# Antibody Fv design against ketosteroid isomerase

Target, bacterial ketosteroid isomerase: MARTAAELAFERHVAAIHSGNREAFLSNFAEDAIVEDPVGPSPLDPSGQGHHGRTAIAAFWDKVIGPGAVRFEIDRAYACGNEIANVGTIYNELPDTVGEIAAHGVFVYRVNLEGKLVSLKAYWDYETTMSGG

Starting Fv, numbered sequentially along each chain: VH: DVQLQESGPSLVKPSQTLSLTCSVTGDLDFYNHWSWIRKFPGNRLEYMGYVLYSGRTYYNPSLKSRISITRDTSKNQYYLDLNSVTTEDTATYYCANFFLSYWGQGTLVTVSA VL: DIVLTQSPATLSVTPGNSVSLSCRASQSVGRKLHWYQQKSHESPRLLIKFASKSISGIPSRFSGSGSGTDFTLSINSVETEDFGMYFCQQNEEKPPTFGGGTKLEIK

Predicted structure:
């Protein structure tokens, strides 16, 4: 079966993160894209409104993704229409500390007709993740 | 860089509450959560618990209901209360970040009549 | 609670020689075993994370190895500033626990 635009966008997203390539990461998003990671209010997004547009998404990269060593472990993926829902864990090993964040959850990516990401919704619970559970 | 400083009394009487403050300064990240650890005479270290930025806590079961860890995020201060102390609570008390990579200098608290 | 047993309790060494410090866990901690140094009148300092990973600013003579239940901290060519206490710490399960320590002292 041919892979969908959403599957390909997810693969490019993961590759950019694994290689630490900030510009590739940003170029995978539409200019008006929204990243919610995690969805809802949290210390990473106090308003819970998401990171709107490439400028805010770049700030999120510079603060959260870029400094760490992020790794995806996807157990199952469901590509439907212009979206892909990934069930699994995103790990982030923090620099110069014993910290590793293991965010168990569901990660939903949606693309536009050009195959660019317009929405990323990461469903994981901040408090449970910080408390190890 | 993050700096942590413990403060509070150095002497507490048995049955009283031991109360300490951790003051945090420097370049805080969004993983702004803090722990308390103590070191007994003889070099045994015991993890006491943490408080998350939200106020949610974890306490070592060994301390049961005697321990309370709270915070004042407007002052970047984190507090330890240990109730009903005995001489066995004599230790050097440290605050540290959640991941135990930044530690305060420690404060010796002696529990004695 | 996961018990960490460190050996030896005291290790006397002449500066310039190399040493190995042992930490054994009562059950597997995977790679979530970390090493700290505490010199007299100082707070603990993180030396090695996740069994074998380096920390910025720590001399390369410090290295770690192991996984599961058996872990080793190695110090190649011990220097006079290395004398003090060494603790292992696990954060695989709550509560995090520490080993009883190894005192590294001048022979």
């Amino acid at each position: 079966m041919a892979r969908t635009a959403a599957e390909l966008a997810f693969e490019r997203h993961v590759a950019a993160i694994h290689s630490g390539n900030r510009e590739a990461f940003l170029s995978n998003f539409a200019e008006d894209a929204i990243v919610e990671d995690p969805v809802g209010p949290s210390p990473l997004d106090p308003s819970g409104q998401g990171h709107h547009g490439r400028t805010a998404i770049a700030a999120f990269w510079d603060k959260v993704i870029g400094p760490g060593a992020v790794r995806f472990e996807i157990d199952r993926a469901y590509a439907c229409g212009n979206e892909i829902a990934n069930v699994g864990t995103i790990y982030n090993e923090l620099p110069d500390t014993v910290g590793e964040i293991a965010a168990h959850g569901v990660f939903v990516y949606r693309v536009n007709l050009e195959g660019k990401l317009v929405s990323l919704k990461a469903y994981w619970d901040y408090e449970t993740t910080m408390s190890g559970g | 860089d993050v700096q942590l400083q413990e403060s509070g009394p150095s002497l507490v009487k048995p049955s009283q509450t031991l109360s300490l403050t951790c003051s945090v300064t420097g370049d805080l990240d969004f993983y702004n959560h803090w722990s308390w650890i103590r070191k007994f005479p003889g070099n045994r270290l015991e993890y006491m618990g943490y408080v998350l930025y939200s106020g949610r806590t974890y306490y070592n079961p060994s301390l049961k209901s005697r321990i309370s860890i709270t915070r004042d995020t407007s002052k970047n201060q984190y507090y330890l209360d240990l109730n009903s102390v005995t001489t066995e609570d004599t230790a050097t008390y440290y605050c540290a970040n959640f991941f135990l990579s930044y530690w305060g200098q420690g404060t010796l608290v002696t529990v004695s009549a | 609670d996961i018990v960490l047993t460190q050996s030896p309790a005291t290790l006397s060494v002449t500066p310039g020689n190399s040493v190995s410090l042992s930490c054994r866990a009562s059950q597997s901690v995977g790679r979530k075993l970390h090493w700290y140094q505490q010199k007299s009148h100082e707070s603990p300092r993180l030396l090695i994370k996740f069994a074998s990973k380096s920390i910025s600013g720590i001399p390369s003579r410090f290295s770690g190895s192991g996984s599961g239940t058996d872990f080793t901290l190695s110090i190649n060519s011990v220097e006079t500033e290395d004398f003090g206490m060494y603790f292992c710490q696990q954060n695989e399960e709550k509560p995090p626990t520490f080993g009883g320590g190894t005192k590294l002292e001048i022979k």

All structures and changes in binding described here were predicted by a computational model, not measured.

## Round 1

The replacements were VH Y31->F / VH H33->F / VL I55->A. VH Y31 lay against target L94 and I101, VH H33 hydrogen-bonded to Y126 and touched M130, and VL I55 contacted D96.

The calculation strongly disfavored the set, which was dropped. No reliable complex emerged. Phenylalanine cannot make histidine's hydrogen bond, a plausible cause, though the other replacements may have contributed.

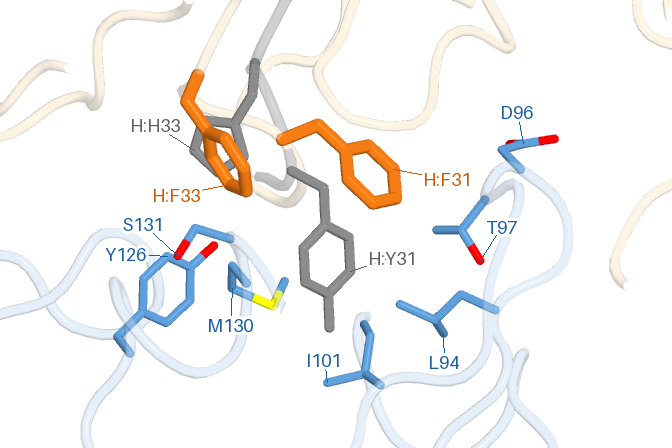
VH Y31->F / VH H33->F near target L94, I101, Y126 and M130, with old side chains gray, new ones orange and target residues blue. The close-ups each come from a single predicted structure, whose polar contacts are dashed; the discussion ignores those that don't recur across predictions.

## Round 2

This round combined VH Y31->R / VH R56->V / VL S56->L. Besides the nonpolar contacts of VH Y31, it involved VH R56, which rested on target E127, and VL S56, which hydrogen-bonded to D96.

The combination was heavily disfavored and discarded. The model could not place it with confidence, perhaps because a charge now faced nonpolar residues while polar partners for target carboxylates were gone.

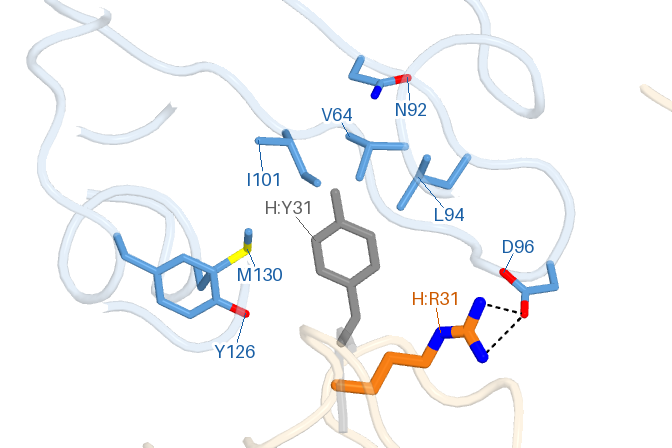
VH Y31->R beside target L94, I101 and Y126.

## Round 3

VH Y31->E was paired with VL H34->G. The tyrosine covered target L94 and I101, and the histidine met V98.

The calculation disfavored the pair by a wide margin, leaving the starting Fv as the working design. The binding mode was uncertain. Burying a carboxylate and removing the side chain against V98 could each have been costly.

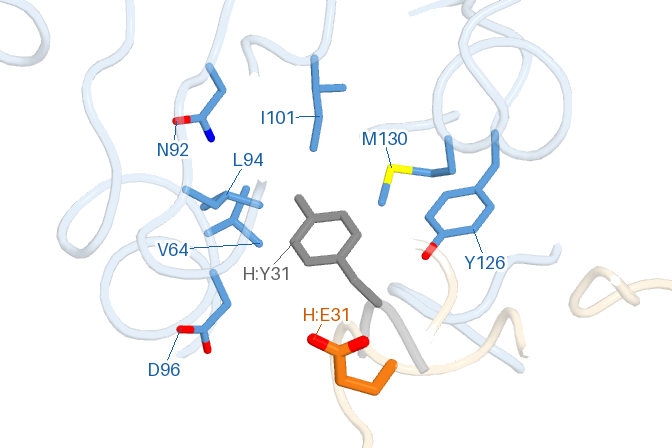
VH Y31->E with target L94, I101 and M130.

## Round 4

The only replacement was VH S101->N in CDR-H3, where serine touched and hydrogen-bonded to target T97.

It was favored by the calculation and entered the working design. Asparagine stayed against T97 but hydrogen-bonded to the backbone of D96, and VH F99 gained contact with T97. The longer amide probably reached a better partner on this target loop.

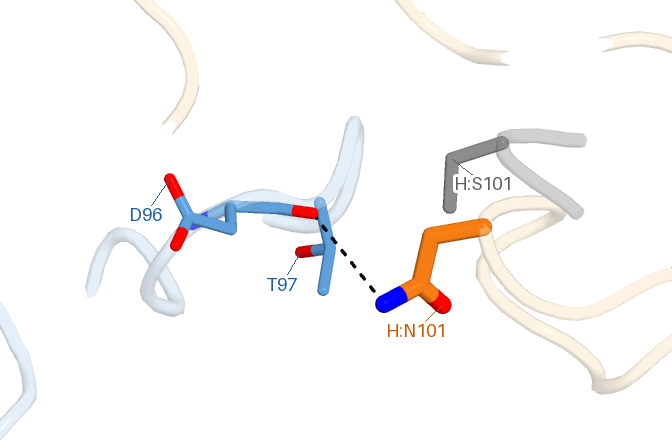
VH S101->N next to target D96 and T97.

## Round 5

Next came VH Y31->L / VL K53->R. In the working design, VH Y31 touched target L44, L94, I101 and M130, while VL K53 formed a salt bridge with E93.

The calculation favored this pair, and both were carried forward. VH L31 retained only L94, and VL R53 kept the salt bridge. Elsewhere, VH D29 gained a salt bridge with target K63 and VH F30 reached P43, although VH H33 lost M130. A smaller nonpolar residue may have let CDR-H1 settle differently, but its effect was not isolated.

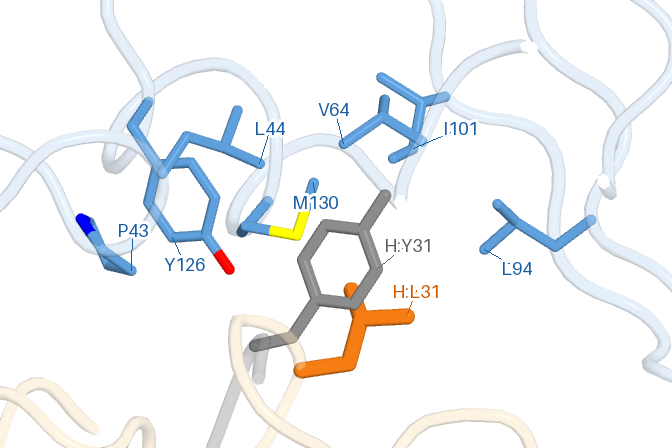
VH Y31->L among target L44, L94, I101 and M130.

## Round 6

The replacements were VH F30->Y / VH F98->L / VL R53->K. VH F30 sat against target P43, L44, K63 and V64, with a backbone hydrogen bond to Y126. VH F98 grazed M130, and VL R53 paired with E93.

The set was favored and became the working design, returning VL position 53 to lysine. Each new residue kept its predecessor's contacts, and VH H33 regained M130. That recovered packing may have helped, but no single replacement could be credited.

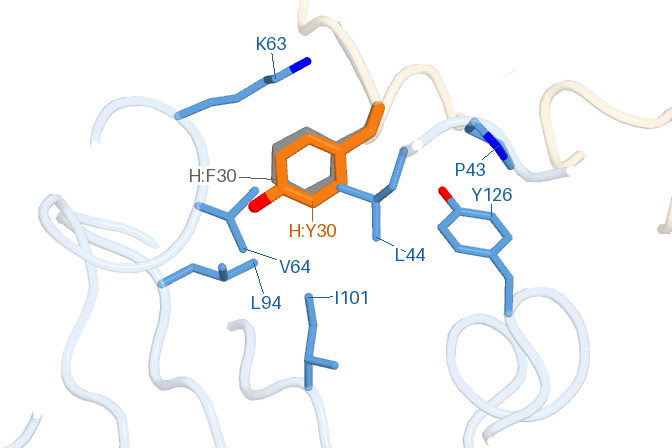
VH F30->Y with target P43, L44, K63, V64 and Y126.

## Round 7

In VH D29->Q / VL S54->N, the aspartate had formed a salt bridge with target K63, and the serine had only brushed D96.

The calculation disfavored the pair, so it was set aside. VH Q29 still touched K63 without the salt bridge, and VL N54 remained marginal. Losing the charge pair was the likelier cause.

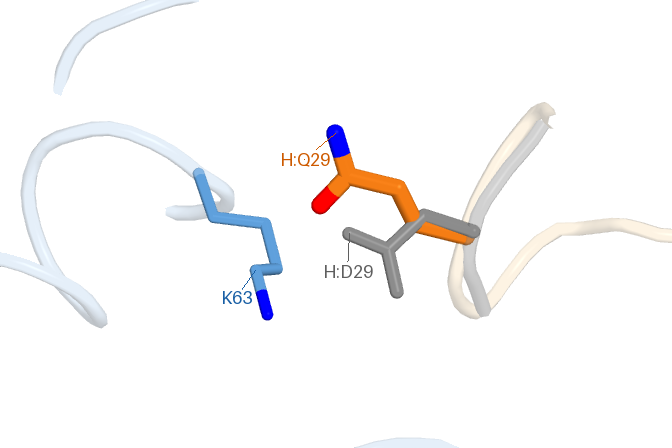
VH D29->Q beside target K63.

## Round 8

This round tested VH L98->N / VL N91->E. The leucine made slight contact with target M130, and the asparagine hydrogen-bonded to the backbone of V98.

Strongly disfavored by the calculation, the pair was not kept. No dependable structure resulted. Glutamate lacks the amide's hydrogen-bond donor, and a polar residue at VH position 98 may have disturbed local packing.

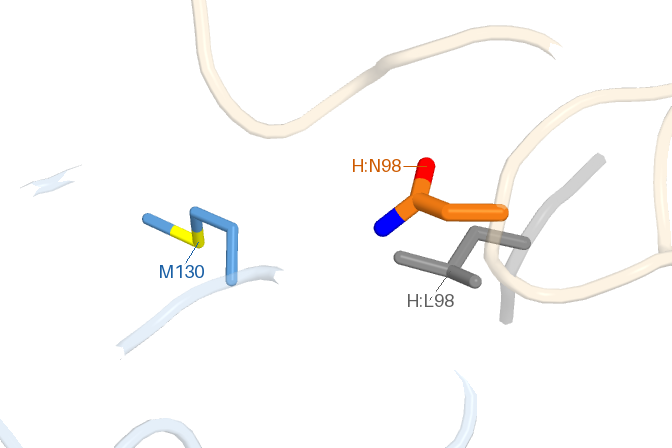
VH L98->N near target M130.

## Round 9

The set was VH L98->F / VH F99->M / VL F50->L. VH L98 skimmed target M130, VH F99 lay on L94, T97 and G99, and VL F50 covered E93 and V98.

The calculation weighed heavily against it, and the working design stood. The complex was not confidently predicted. Since earlier working designs had tolerated VH F98, suspicion fell on removing the rings at VH 99 and VL 50.

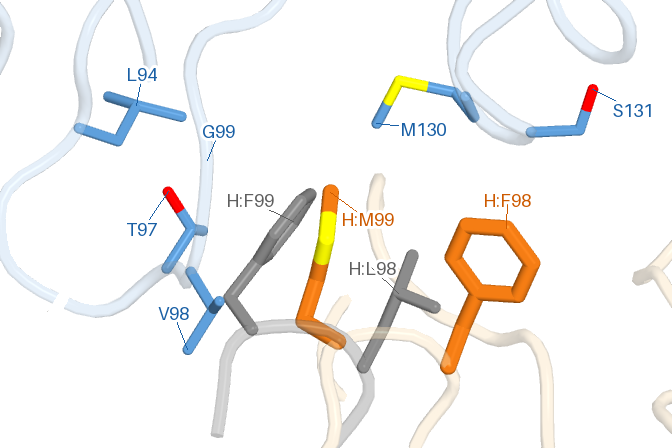
VH L98->F / VH F99->M with target L94, T97, G99 and M130.

## Round 10

The replacements were VH Y50->V / VH S54->A / VL H34->Y. VH Y50 lightly touched target M130 and S131, VH S54 hydrogen-bonded to E127, and VL H34 rested on V98.

The set was disfavored and dropped. VL Y34 kept V98 and added a hydrogen bond to the G99 backbone, while VH L52, L98 and F99 also gained contacts. However, VH V50 had no stable contact, and the hydrogen bonds from VH positions 54 and 56 to E127 and S131 disappeared. VH F99 also lost G99, and VL F50 lost V98. The losses apparently outweighed the gains.

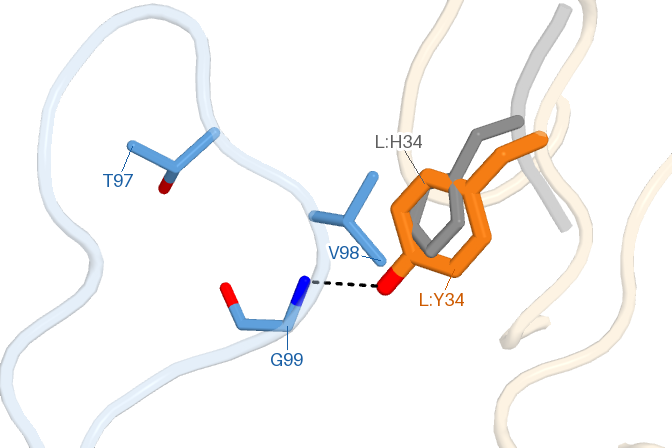
VL H34->Y alongside target T97, V98 and G99.

## Round 11

VL I55->K altered a CDR-L2 residue lying against target D96.

The calculation was essentially indifferent, and isoleucine was retained. Lysine touched D96 without forming a salt bridge, which may explain why the opposite charge brought no advantage.

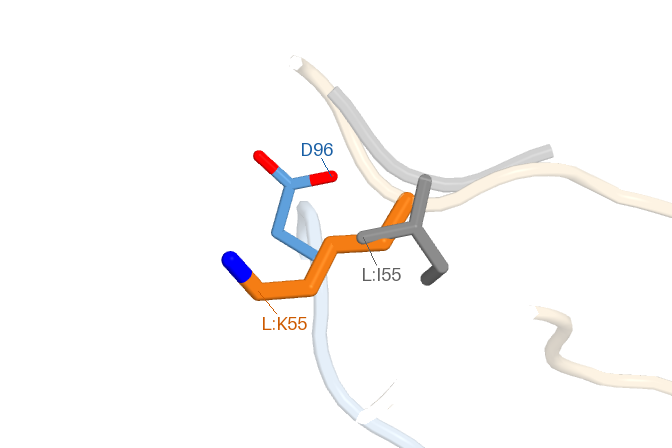
VL I55->K next to target D96.

## Round 12

This round joined VH H33->F / VH L98->F / VH N101->D. The histidine hydrogen-bonded to target Y126 and touched M130, the leucine grazed M130, and the asparagine bonded to the D96 backbone.

The calculation sharply disfavored them, and none was kept. As in round 1, a design containing VH F33 gave no trustworthy complex. VH D101 was also suspect, since it removed a donor and placed negative charge near target D96.

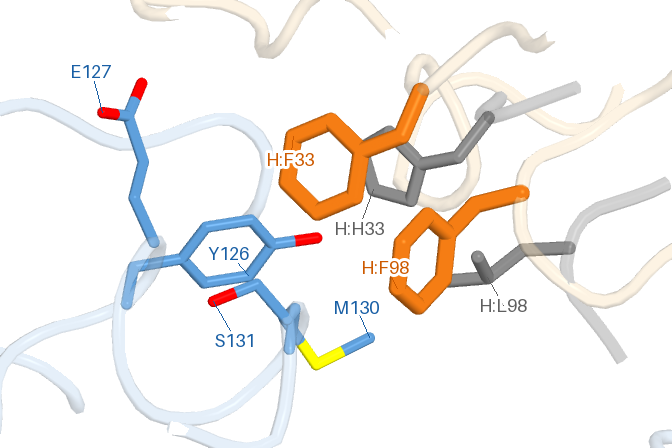
VH H33->F / VH L98->F near target Y126 and M130.

## Round 13

VH F99->L / VL F50->M replaced the ring against target L94, T97 and G99 and the ring against E93 and V98.

This pair was disfavored and discarded. VH L99 kept only T97, and VL M50 scarcely reached E93. Together with round 9, this suggested that these aliphatic side chains could not cover the target loop as the flat rings did.

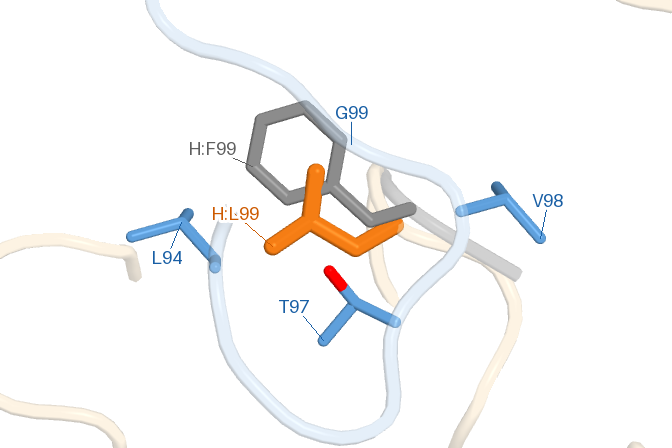
VH F99->L with target L94, T97 and G99.

## Round 14

The replacements were VH F99->N / VL K49->R. The phenylalanine covered target L94, T97 and G99. The framework lysine formed a salt bridge with E93 and a hydrogen bond to the L94 backbone.

The calculation disfavored the pair greatly, leaving the working design unchanged. The Fv adopted a different pose, with VH N99 hydrogen-bonding to the backbone of L94, P95 and T97, and VL R49 only brushing P67. The new bonds apparently did not compensate for the lost ring and salt bridge.

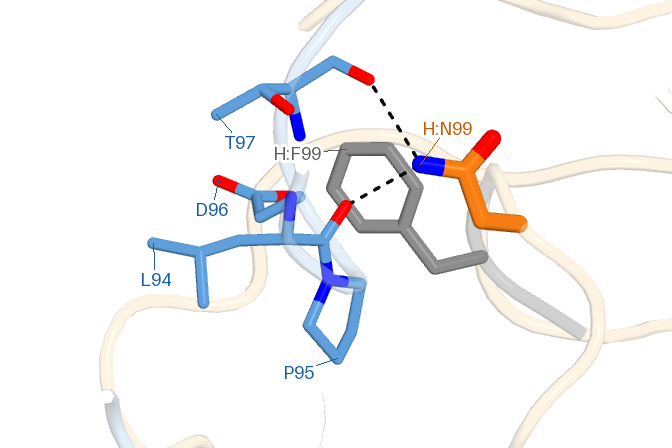
VH F99->N near target L94, P95 and T97, with the old binder overlaid on the new pose.

## Round 15

In VH Y30->L / VH L98->S, the tyrosine had contacted target P43, L44, K63, V64 and Y126, and the leucine had bordered M130.

The pair was strongly disfavored by the calculation and was not adopted. Its placement was unresolved. Leucine may have been too small to span the patch, or serine too small and polar to support CDR-H3.

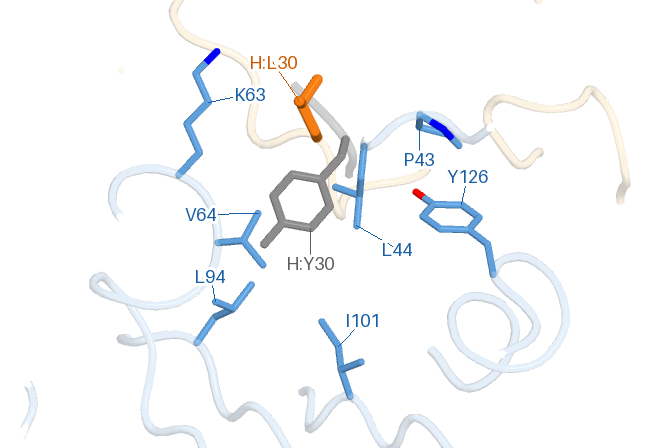
VH Y30->L among target P43, L44, K63 and V64.

## What the predictions favor

The best design came from round 6 and carried VH F30->Y / VH Y31->L / VH F98->L / VH S101->N. The calculation strongly favored it over the start and predicted its interface with confidence.

Final Fv: VH: DVQLQESGPSLVKPSQTLSLTCSVTGDLDYLNHWSWIRKFPGNRLEYMGYVLYSGRTYYNPSLKSRISITRDTSKNQYYLDLNSVTTEDTATYYCANLFLNYWGQGTLVTVSA VL: DIVLTQSPATLSVTPGNSVSLSCRASQSVGRKLHWYQQKSHESPRLLIKFASKSISGIPSRFSGSGSGTDFTLSINSVETEDFGMYFCQQNEEKPPTFGGGTKLEIK

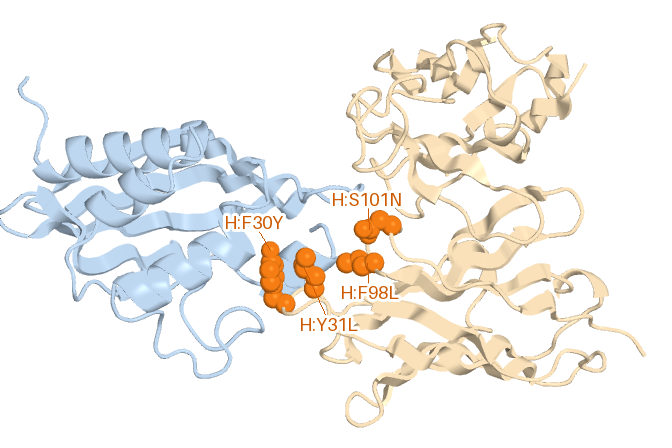
The final complex, with the target pale blue, the binder pale orange and side chains differing from the start as orange spheres.

Along target E93 to G99, the predictions favor aromatic rings at VH 99 and VL 50, surrounded by polar partners. These are VL K49 and a positive residue at VL 53 for E93, VL S56 for D96, and asparagines at VH 101 and VL 91 for the backbone. Only VH N101 was shown to help on its own.

Around target P43, L44, K63 and V64, they favor an aromatic residue at VH 30 and an acid at VH 29. On the helical stretch from Y126 to S131, they favor hydrogen bonding from VH H33, S54 and R56, with nonpolar residues such as leucine at VH 31 and 98 near M130.

The changes to avoid, inferred from combined replacements, are charge at VH 31, small polar residues at VH 98, loss of the interface rings, and removal of established hydrogen bonds or salt bridges.